# A helical minibinder against a Propionibacteriaceae BFN domain-containing protein

Target sequence: MIELDVVGVRIEKNTNTPMLLLRDPDTGRCLPIWIGAAEASAIVNALEGVIPSRPLTHDLMAELLSTLGHTELSGHITSTLDGVFHAELTVDGQTIEARPSDVVALSLRCGFKVTCSGELMAQVGVEMFEQNEDEVKRFRSFLDTVSPDDFEQ

Starting binder, 71 residues: SRKIRRMVLELIRDGYELADMLEEVIKLQKEFTEQGSGSLEELMRHQKRAKEFGERYMRKIMDLIEELEAQ

Here is the predicted structure of the unmutated complex.
């Protein structure tokens, strides 16, 4: 089981469509999930602390879970088929099928963990290079110091 | 030897090219992850190119080491 961080919502430059980006903090691999505009808005509001004039659906659902005393919550992104991702919300040991976007929107409000399998991440994950600008600069500086003439013997 | 000198010269040139590729990947990753826009397809394409070039580069380094050990 991989515990995922919510990186945020990105807009695909070429298609102008929203994408939910989740990350395995241990490896840096990312899980990209295409979502709708309303789904994106719910996630962005939670991430940025935006308080709408009236509570929206996910705000109400989080309040219901809290008020009714449901405290053992978790989310799991289970599979993908033809670009459609499936997820489950577990509430006090009971599992409910849900969209990944709804699970994530609730996780940000309620503070529970969202996971995926290593198999799913291997199937559709995107690796992010860990090299930083300083490492590349040091590599360039090393290259500056090497002379082919030193190896002419 | 002249062979080793040529191998080193090639590795230096390829090294600068690899550094350029890595800088571009880092830039695209920042645009995608930090700036709220970008192209996943473009990022993945540049990552693949840099990874494949880096693998060839590492093989050339191993070839140089083998040549040095033979002399």
């Amino acid at each position: 089981m991989i515990e995922l961080d919510v990186v945020g919502v990105r807009i695909e430059k070429n298609t102008n469509t929203p994408m939910l980006l989740l990350r395995d903090p241990d490896t840096g691999r990312c899980l990209p999930i295409w979502i709708g505009a309303a789904e994106a808005s719910a996630i962005v509001n939670a991430l940025e602390g935006v308080i709408p004039s009236r509570p929206l659906t996910h705000d109400l659902m989080a309040e219901l879970l809290s008020t009714l005393g449901h405290t053992e919550l978790s989310g799991h992104i289970t599979s993908t088929l033809d670009g459609v991702f499936h997820a489950e919300l577990t509430v006090d040991g009971q599992t409910i099928e849900a969209r990944p976007s709804d699970v994530v929107a609730l996780s940000l409000r309620c503070g529970f963990k969202v996971t995926c399998s290593g198999e799913l991440m291997a199937q559709v994950g995107v690796e992010m290079f860990e090299q930083n600008e300083d490492e590349v600069k040091r590599f360039r500086s090393f290259l500056d110091t090497v002379s082919p003439d030193d190896f002419e013997q | 030897s002249r062979k080793i000198r040529r191998m080193v010269l090639e590795l230096i040139r390829d090294g600068y090219e690899l550094a350029d590729m890595l800088e571009e990947v880092i830039k695209l990753q920042k645009e995608f992850t930090e700036q709220g826009s970008g192209s996943l397809e473009e990022l993945m394409r540049h990552q693949k190119r840099a990874k494949e070039f880096g693998e060839r580069y590492m093989r050339k380094i191993m070839d140089l080491i083998e040549e040095l050990e033979a002399q």

The site on this BFN domain-containing protein has two main parts. The binder's first helix lies along the target's C-terminal stretch, from Met128 to Gln153. The end of that helix and the following loop meet the target's strand and loop at Arg10 to Asn14, while the second helix reaches target Val126.

All structures and outcomes here are computed, and none is measured in a laboratory. Each step changes the incumbent, the best design so far, and is compared with it.

## Leu40 to Gly

This change is predicted to impair binding and is dropped. Leu40, in the binder's second helix, packs against target Pro32 and Val126. Glycine keeps the backbone hydrogen bond to target Glu12 but loses that packing, so the hydrophobic side chain appears to matter.

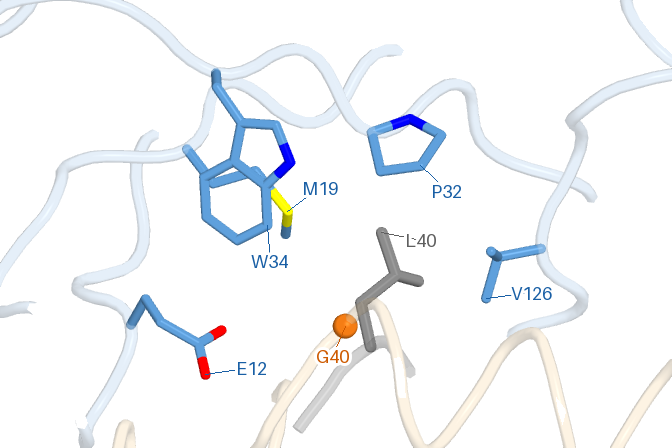
Binder Leu40 to Gly, with the old side chain in gray, the new residue in orange, and target residues including Glu12, Pro32 and Val126 in blue. Here and below, any dashes link polar atoms that lie close in one sampled model; the description keeps to bonds found in a majority of the models.

## Val8 to Ile and Ala19 to Arg

The pair ranks lower and is discarded. In the first helix, Ile8 keeps valine's contact with target Phe151 but loses Pro148. Arg19 gives up alanine's contact with target Phe139, reaches Leu143 and forms a salt bridge with Asp144. The binder also shifts, perhaps to fit the larger side chains, though neither change can be blamed individually.

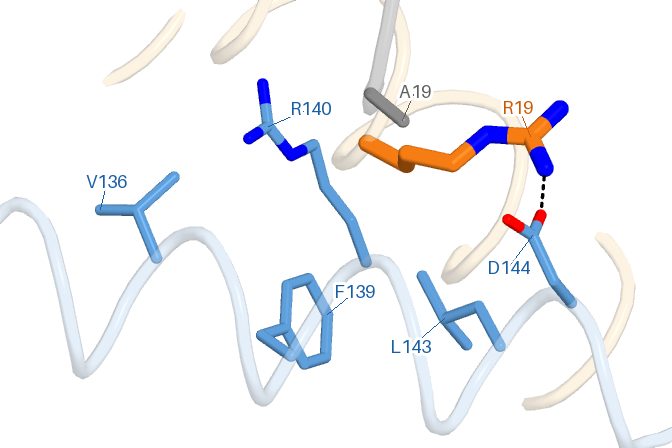
Ala19 to Arg, near target Phe139, Arg140, Leu143 and Asp144.

## Ile12 to Val

The ranking is essentially unchanged, so Ile12 stays. Isoleucine in the first helix touches target Val146 and Pro148, while the shorter valine reaches only Val146. Losing this contact with Pro148 seems tolerable.

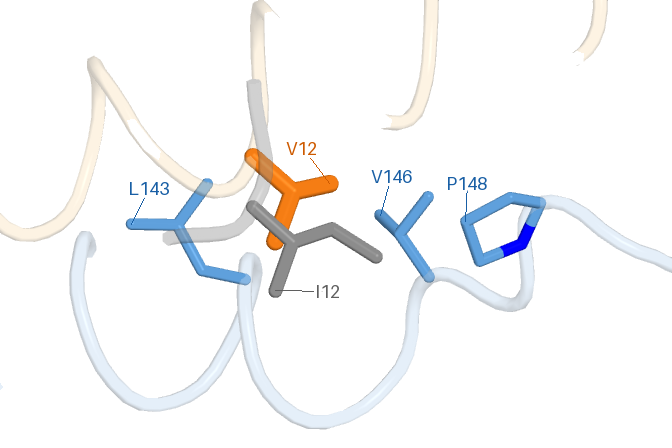
Ile12 to Val, near target Leu143, Val146 and Pro148.

## Ser1 to Asn and Gly38 to Phe

Together these give a predicted gain, and both enter the incumbent. Asn1 keeps backbone hydrogen bonds to target Phe151 and Glu152 but loses the one to Gln153. In the loop, Gly38 offers only a backbone bond to target Lys13. Phe38 retains it, adds one to Ile11, and packs against Arg10, Ile11, Glu12 and Met19. Covering this patch with a ring is a plausible explanation, although this step cannot separate the changes.

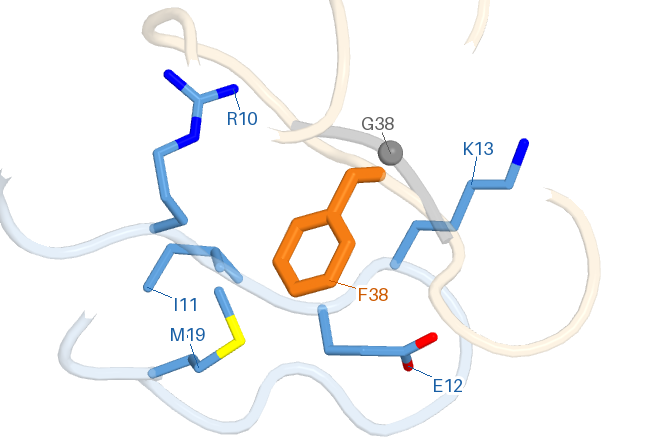
Gly38 to Phe, beside target Arg10, Ile11, Glu12, Lys13 and Met19.

## Ala19 to Pro

A large predicted loss follows, and alanine stays. Ala19 sits against target Phe139 and Arg140, whereas proline only grazes Val136 and Arg140. Proline lacks the amide hydrogen needed within a helix, so it probably also disturbs the binder's main contact helix.

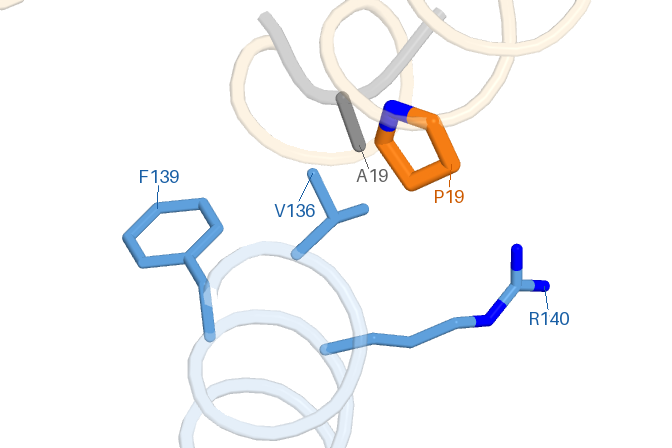
Ala19 to Pro, near target Val136, Phe139 and Arg140.

## Gly36 to Ile

The variant ranks lower and is set aside. Gly36, in the loop, makes only faint contact with target Arg10 and Ile11. Isoleucine adds packing and a backbone bond to Ile11, but the distant binder Asn1 and Ile4 lose contacts with the target's tail. The loop may need a backbone shape that glycine adopts more easily.

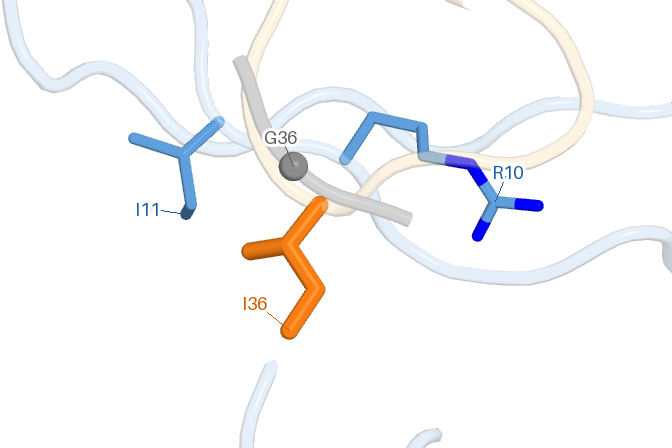
Gly36 to Ile, beside target Arg10 and Ile11.

## Lys30 to Trp

Predicted binding holds about level, and Lys30 remains. Its salt bridge from the first helix to target Glu133 disappears, and tryptophan finds no stable partner. That charge pair seems dispensable, as solvent-exposed ones often are.

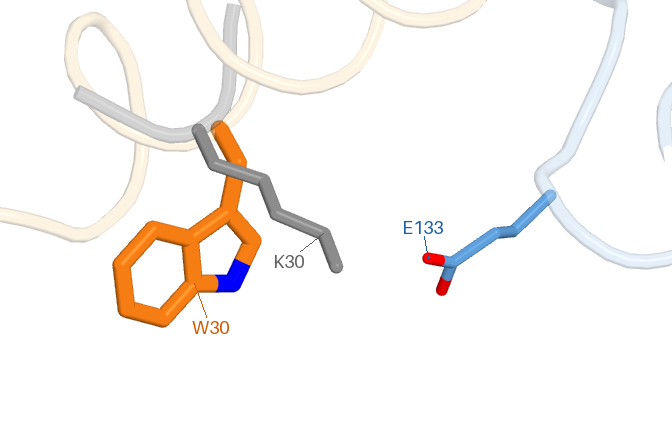
Lys30 to Trp, near target Glu133.

## Leu9 to Glu and Ile12 to Leu

This pair ranks alongside the incumbent and is not adopted. Glu9 touches target Pro148 as leucine does, probably through the nonpolar part of its side chain. Leu12 keeps isoleucine's contacts with target Val146 and Pro148 and adds Leu143, without a net benefit for the pair.

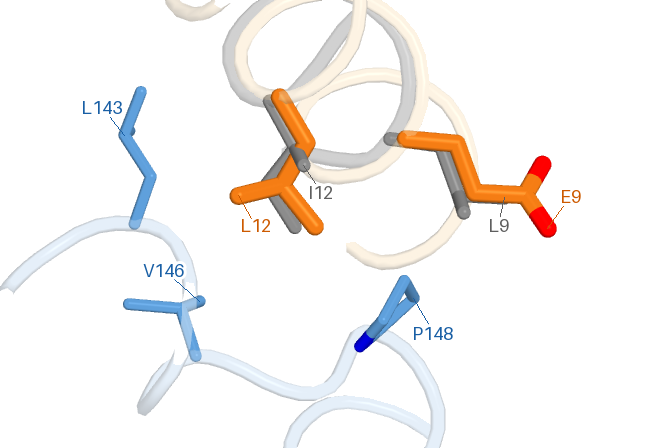
Leu9 to Glu and Ile12 to Leu, near target Leu143, Val146 and Pro148.

## Gly36 to Ala

Alanine here is predicted to impair binding, so glycine stays. Ala36 makes no lasting contact with the target, and binder Asn1 again loses its backbone bonds to the tail. With both a small and a large replacement faring worse, glycine's backbone freedom looks like the useful property.

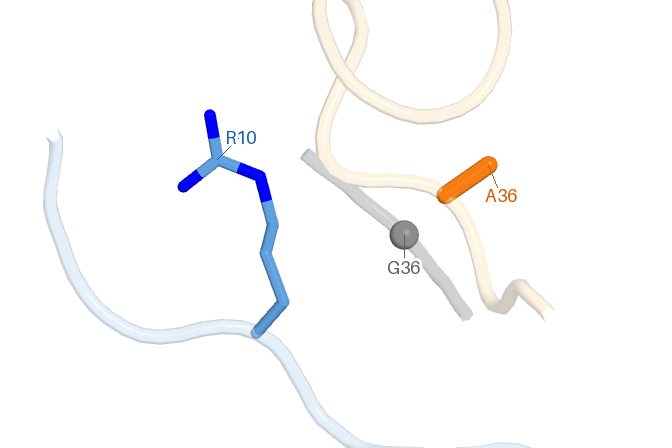
Gly36 to Ala, near target Arg10.

## Val25 to Ala and Glu34 to Met

The result is a predicted loss, and neither change is kept. Both lie in the first helix. Ala25 still touches target Phe129, and Met34 preserves the backbone bond to target Arg10. Binder Ile26 loses contact with target Glu133, but the contacts do not clearly explain the outcome.

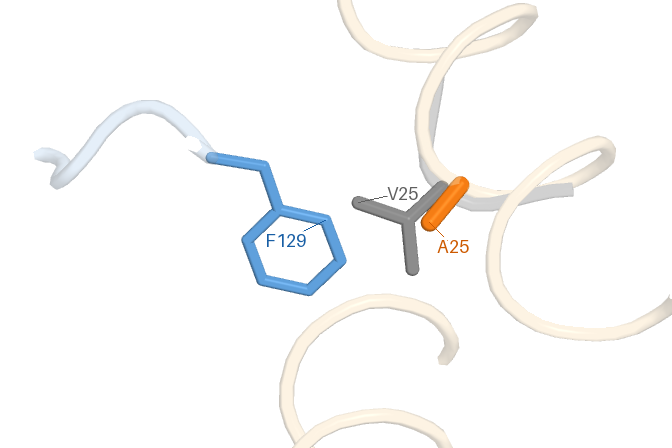
Val25 to Ala, beside target Phe129.

## Leu9 to Ile

The ranking hardly moves, and Leu9 is retained. Either side chain rests against target Pro148. Since glutamate does too, this contact seems to demand little of the residue that makes it.

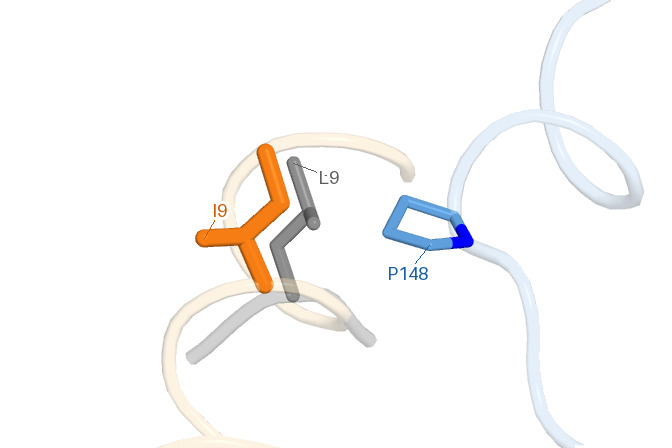
Leu9 to Ile, beside target Pro148.

## Phe38 to Leu

Leucine ranks lower, leaving Phe38 in place. It preserves the backbone bonds to target Ile11 and Lys13 and the packing against Arg10 and Met19, but no longer packs against Ile11 or Glu12. Binder Glu42 also loses its salt bridge to Lys13. The broad aromatic ring appears to cover this patch better.

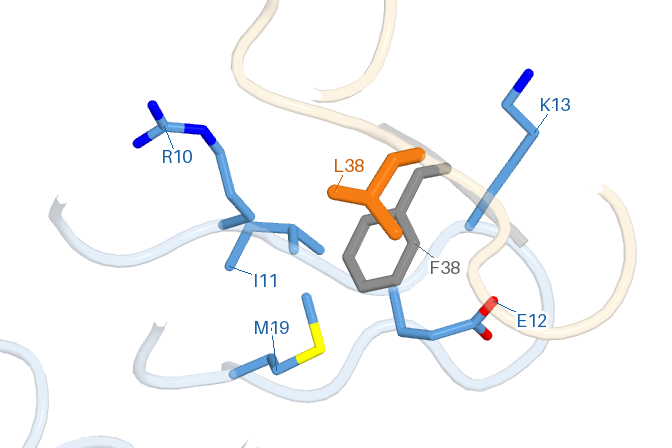
Phe38 to Leu, beside target Arg10, Ile11, Glu12, Lys13 and Met19.

## Thr33 to Tyr

This change brings a predicted loss and is rejected. Thr33, near the end of the first helix, only brushes the target. Tyrosine packs against target Val7, Cys30 and Met128 and makes a backbone bond to Arg10, yet binder Asn1 and Ile26 lose contacts elsewhere. The added bulk may unsettle the helix.

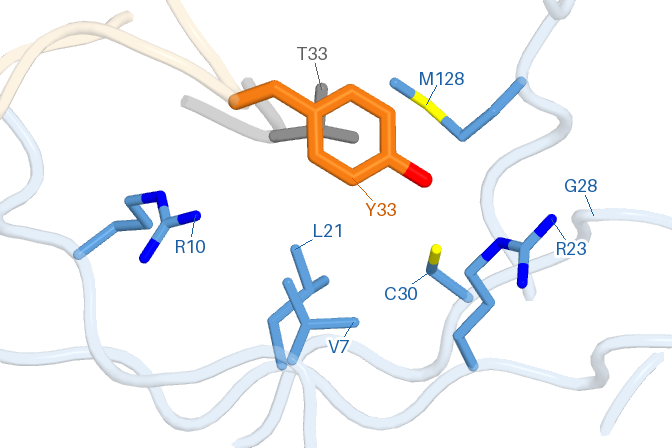
Thr33 to Tyr, near target Val7, Arg10, Cys30 and Met128.

## Ser37 to Gly

Glycine is predicted to improve binding and is carried forward. Ser37 packs against target Lys13, while Gly37 only skims Ile11 and Lys13. Binder Phe38 loses its backbone bond to Ile11, and binder Leu68 reaches target Phe151. Local contacts do not explain the gain; an easier turn in the loop might.

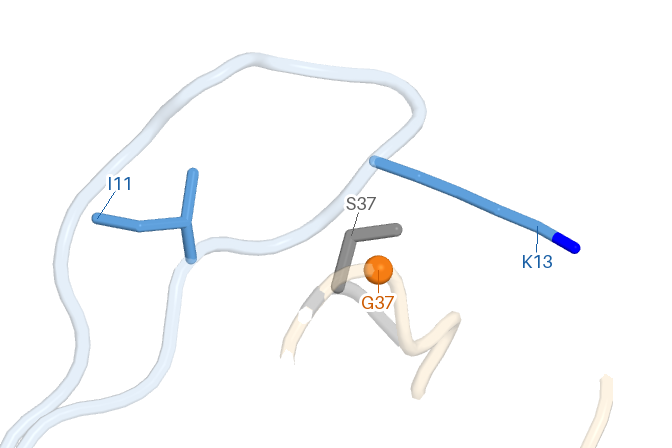
Ser37 to Gly, near target Ile11 and Lys13.

## Asn1 to Ser

Restoring serine makes no clear difference to the ranking, so Asn1 stays. The backbone bond simply moves from target Glu152 to Phe151. This suggests that the earlier gain from the paired changes comes mainly from Phe38.

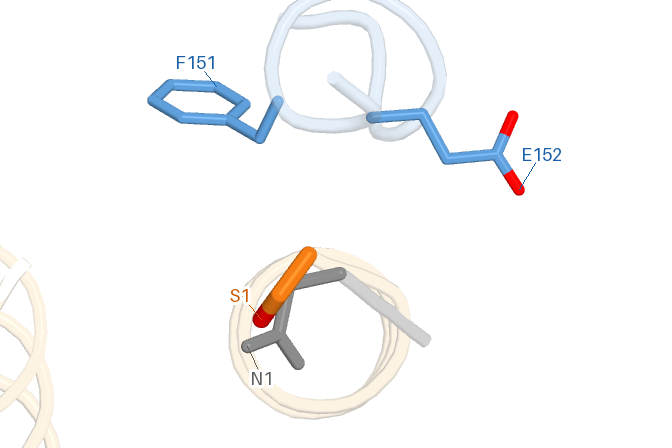
Asn1 to Ser, near target Phe151 and Glu152.

## Leu43 to Phe

The design ranks lower, and leucine is kept. Leu43, in the second helix, scarcely reaches target Val126. Phenylalanine packs against it, but binder Phe32 loses target Cys30 and binder Gln47 loses its packing against target Phe129. The ring may crowd neighbors that already fit.

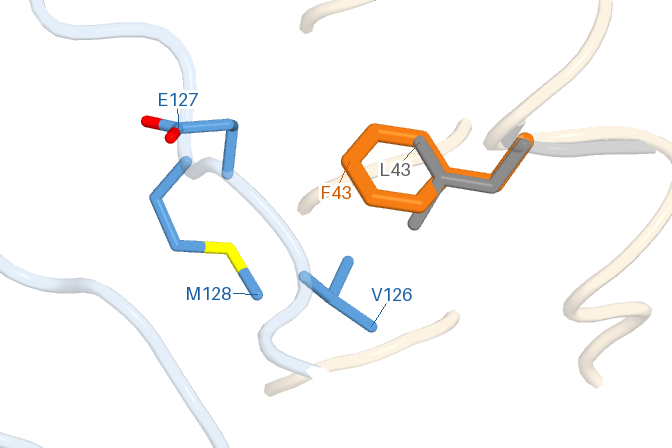
Leu43 to Phe, near target Val126, Glu127 and Met128.

## Ser39 to Asp

Aspartate gives a predicted gain and joins the incumbent. It keeps serine's hydrogen bond to target Asn14 and adds packing against Lys13, while binder Phe38 regains its backbone bond to Ile11. Aspartate often caps the start of a helix, and here it may steady the second helix and the loop enough to offset the nearby like charge of target Glu12.

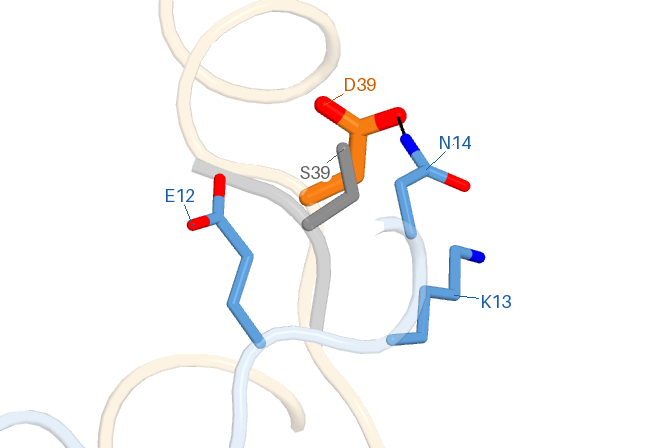
Ser39 to Asp, beside target Glu12, Lys13 and Asn14.

## The resulting design

The best design overall carries Ser1 to Asn, Ser37 to Gly, Gly38 to Phe and Ser39 to Asp. It ranks far higher than the starting binder, and its interface is predicted with confidence.

Final sequence: NRKIRRMVLELIRDGYELADMLEEVIKLQKEFTEQGGFDLEELMRHQKRAKEFGERYMRKIMDLIEELEAQ

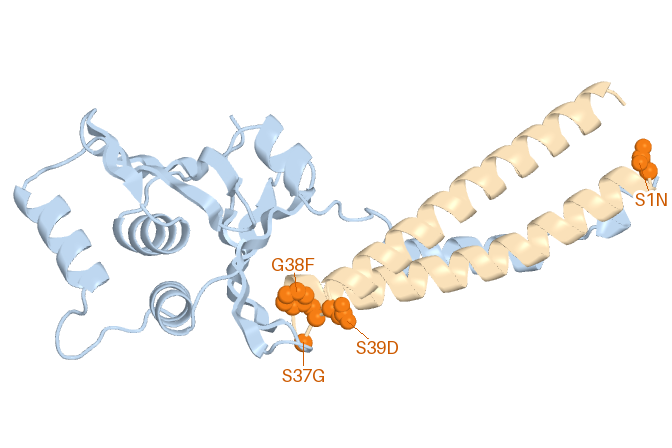
The final complex, with the target in pale blue, the binder in pale orange and side chains that differ from the start as orange spheres.

## What this target wants from a binder

The predictions favor an unbroken helix with a largely hydrophobic face along the target's C-terminal stretch. Binder Ile4, Val8 and Ile12 cover target Phe151, Pro148 and Val146, the small Ala19 fits against Phe139, and Leu22 and Val25 meet Phe129. Binder Tyr16 hydrogen-bonds to target Asp144, and Asp20 and Glu23 pair with target Arg140, though these polar residues are never varied. Binder positions 1, 9, 12 and 30 tolerate the replacements tried.

The clearest predicted gains lie in the binder's loop. It does best with glycine at 36 and 37, an aromatic ring at 38 against target Arg10 to Glu12 and Met19, and aspartate at 39 beside target Asn14. Next to it, binder Phe32 packs against target Met19, Leu21 and Met128, and position 40 favors hydrophobic leucine against target Val126.

The predictions argue against proline at binder position 19, a side chain at 36, smaller residues at 38 or 40, and aromatic bulk at 33 or 43. A new local contact is no guarantee of a predicted gain, especially when contacts elsewhere are lost.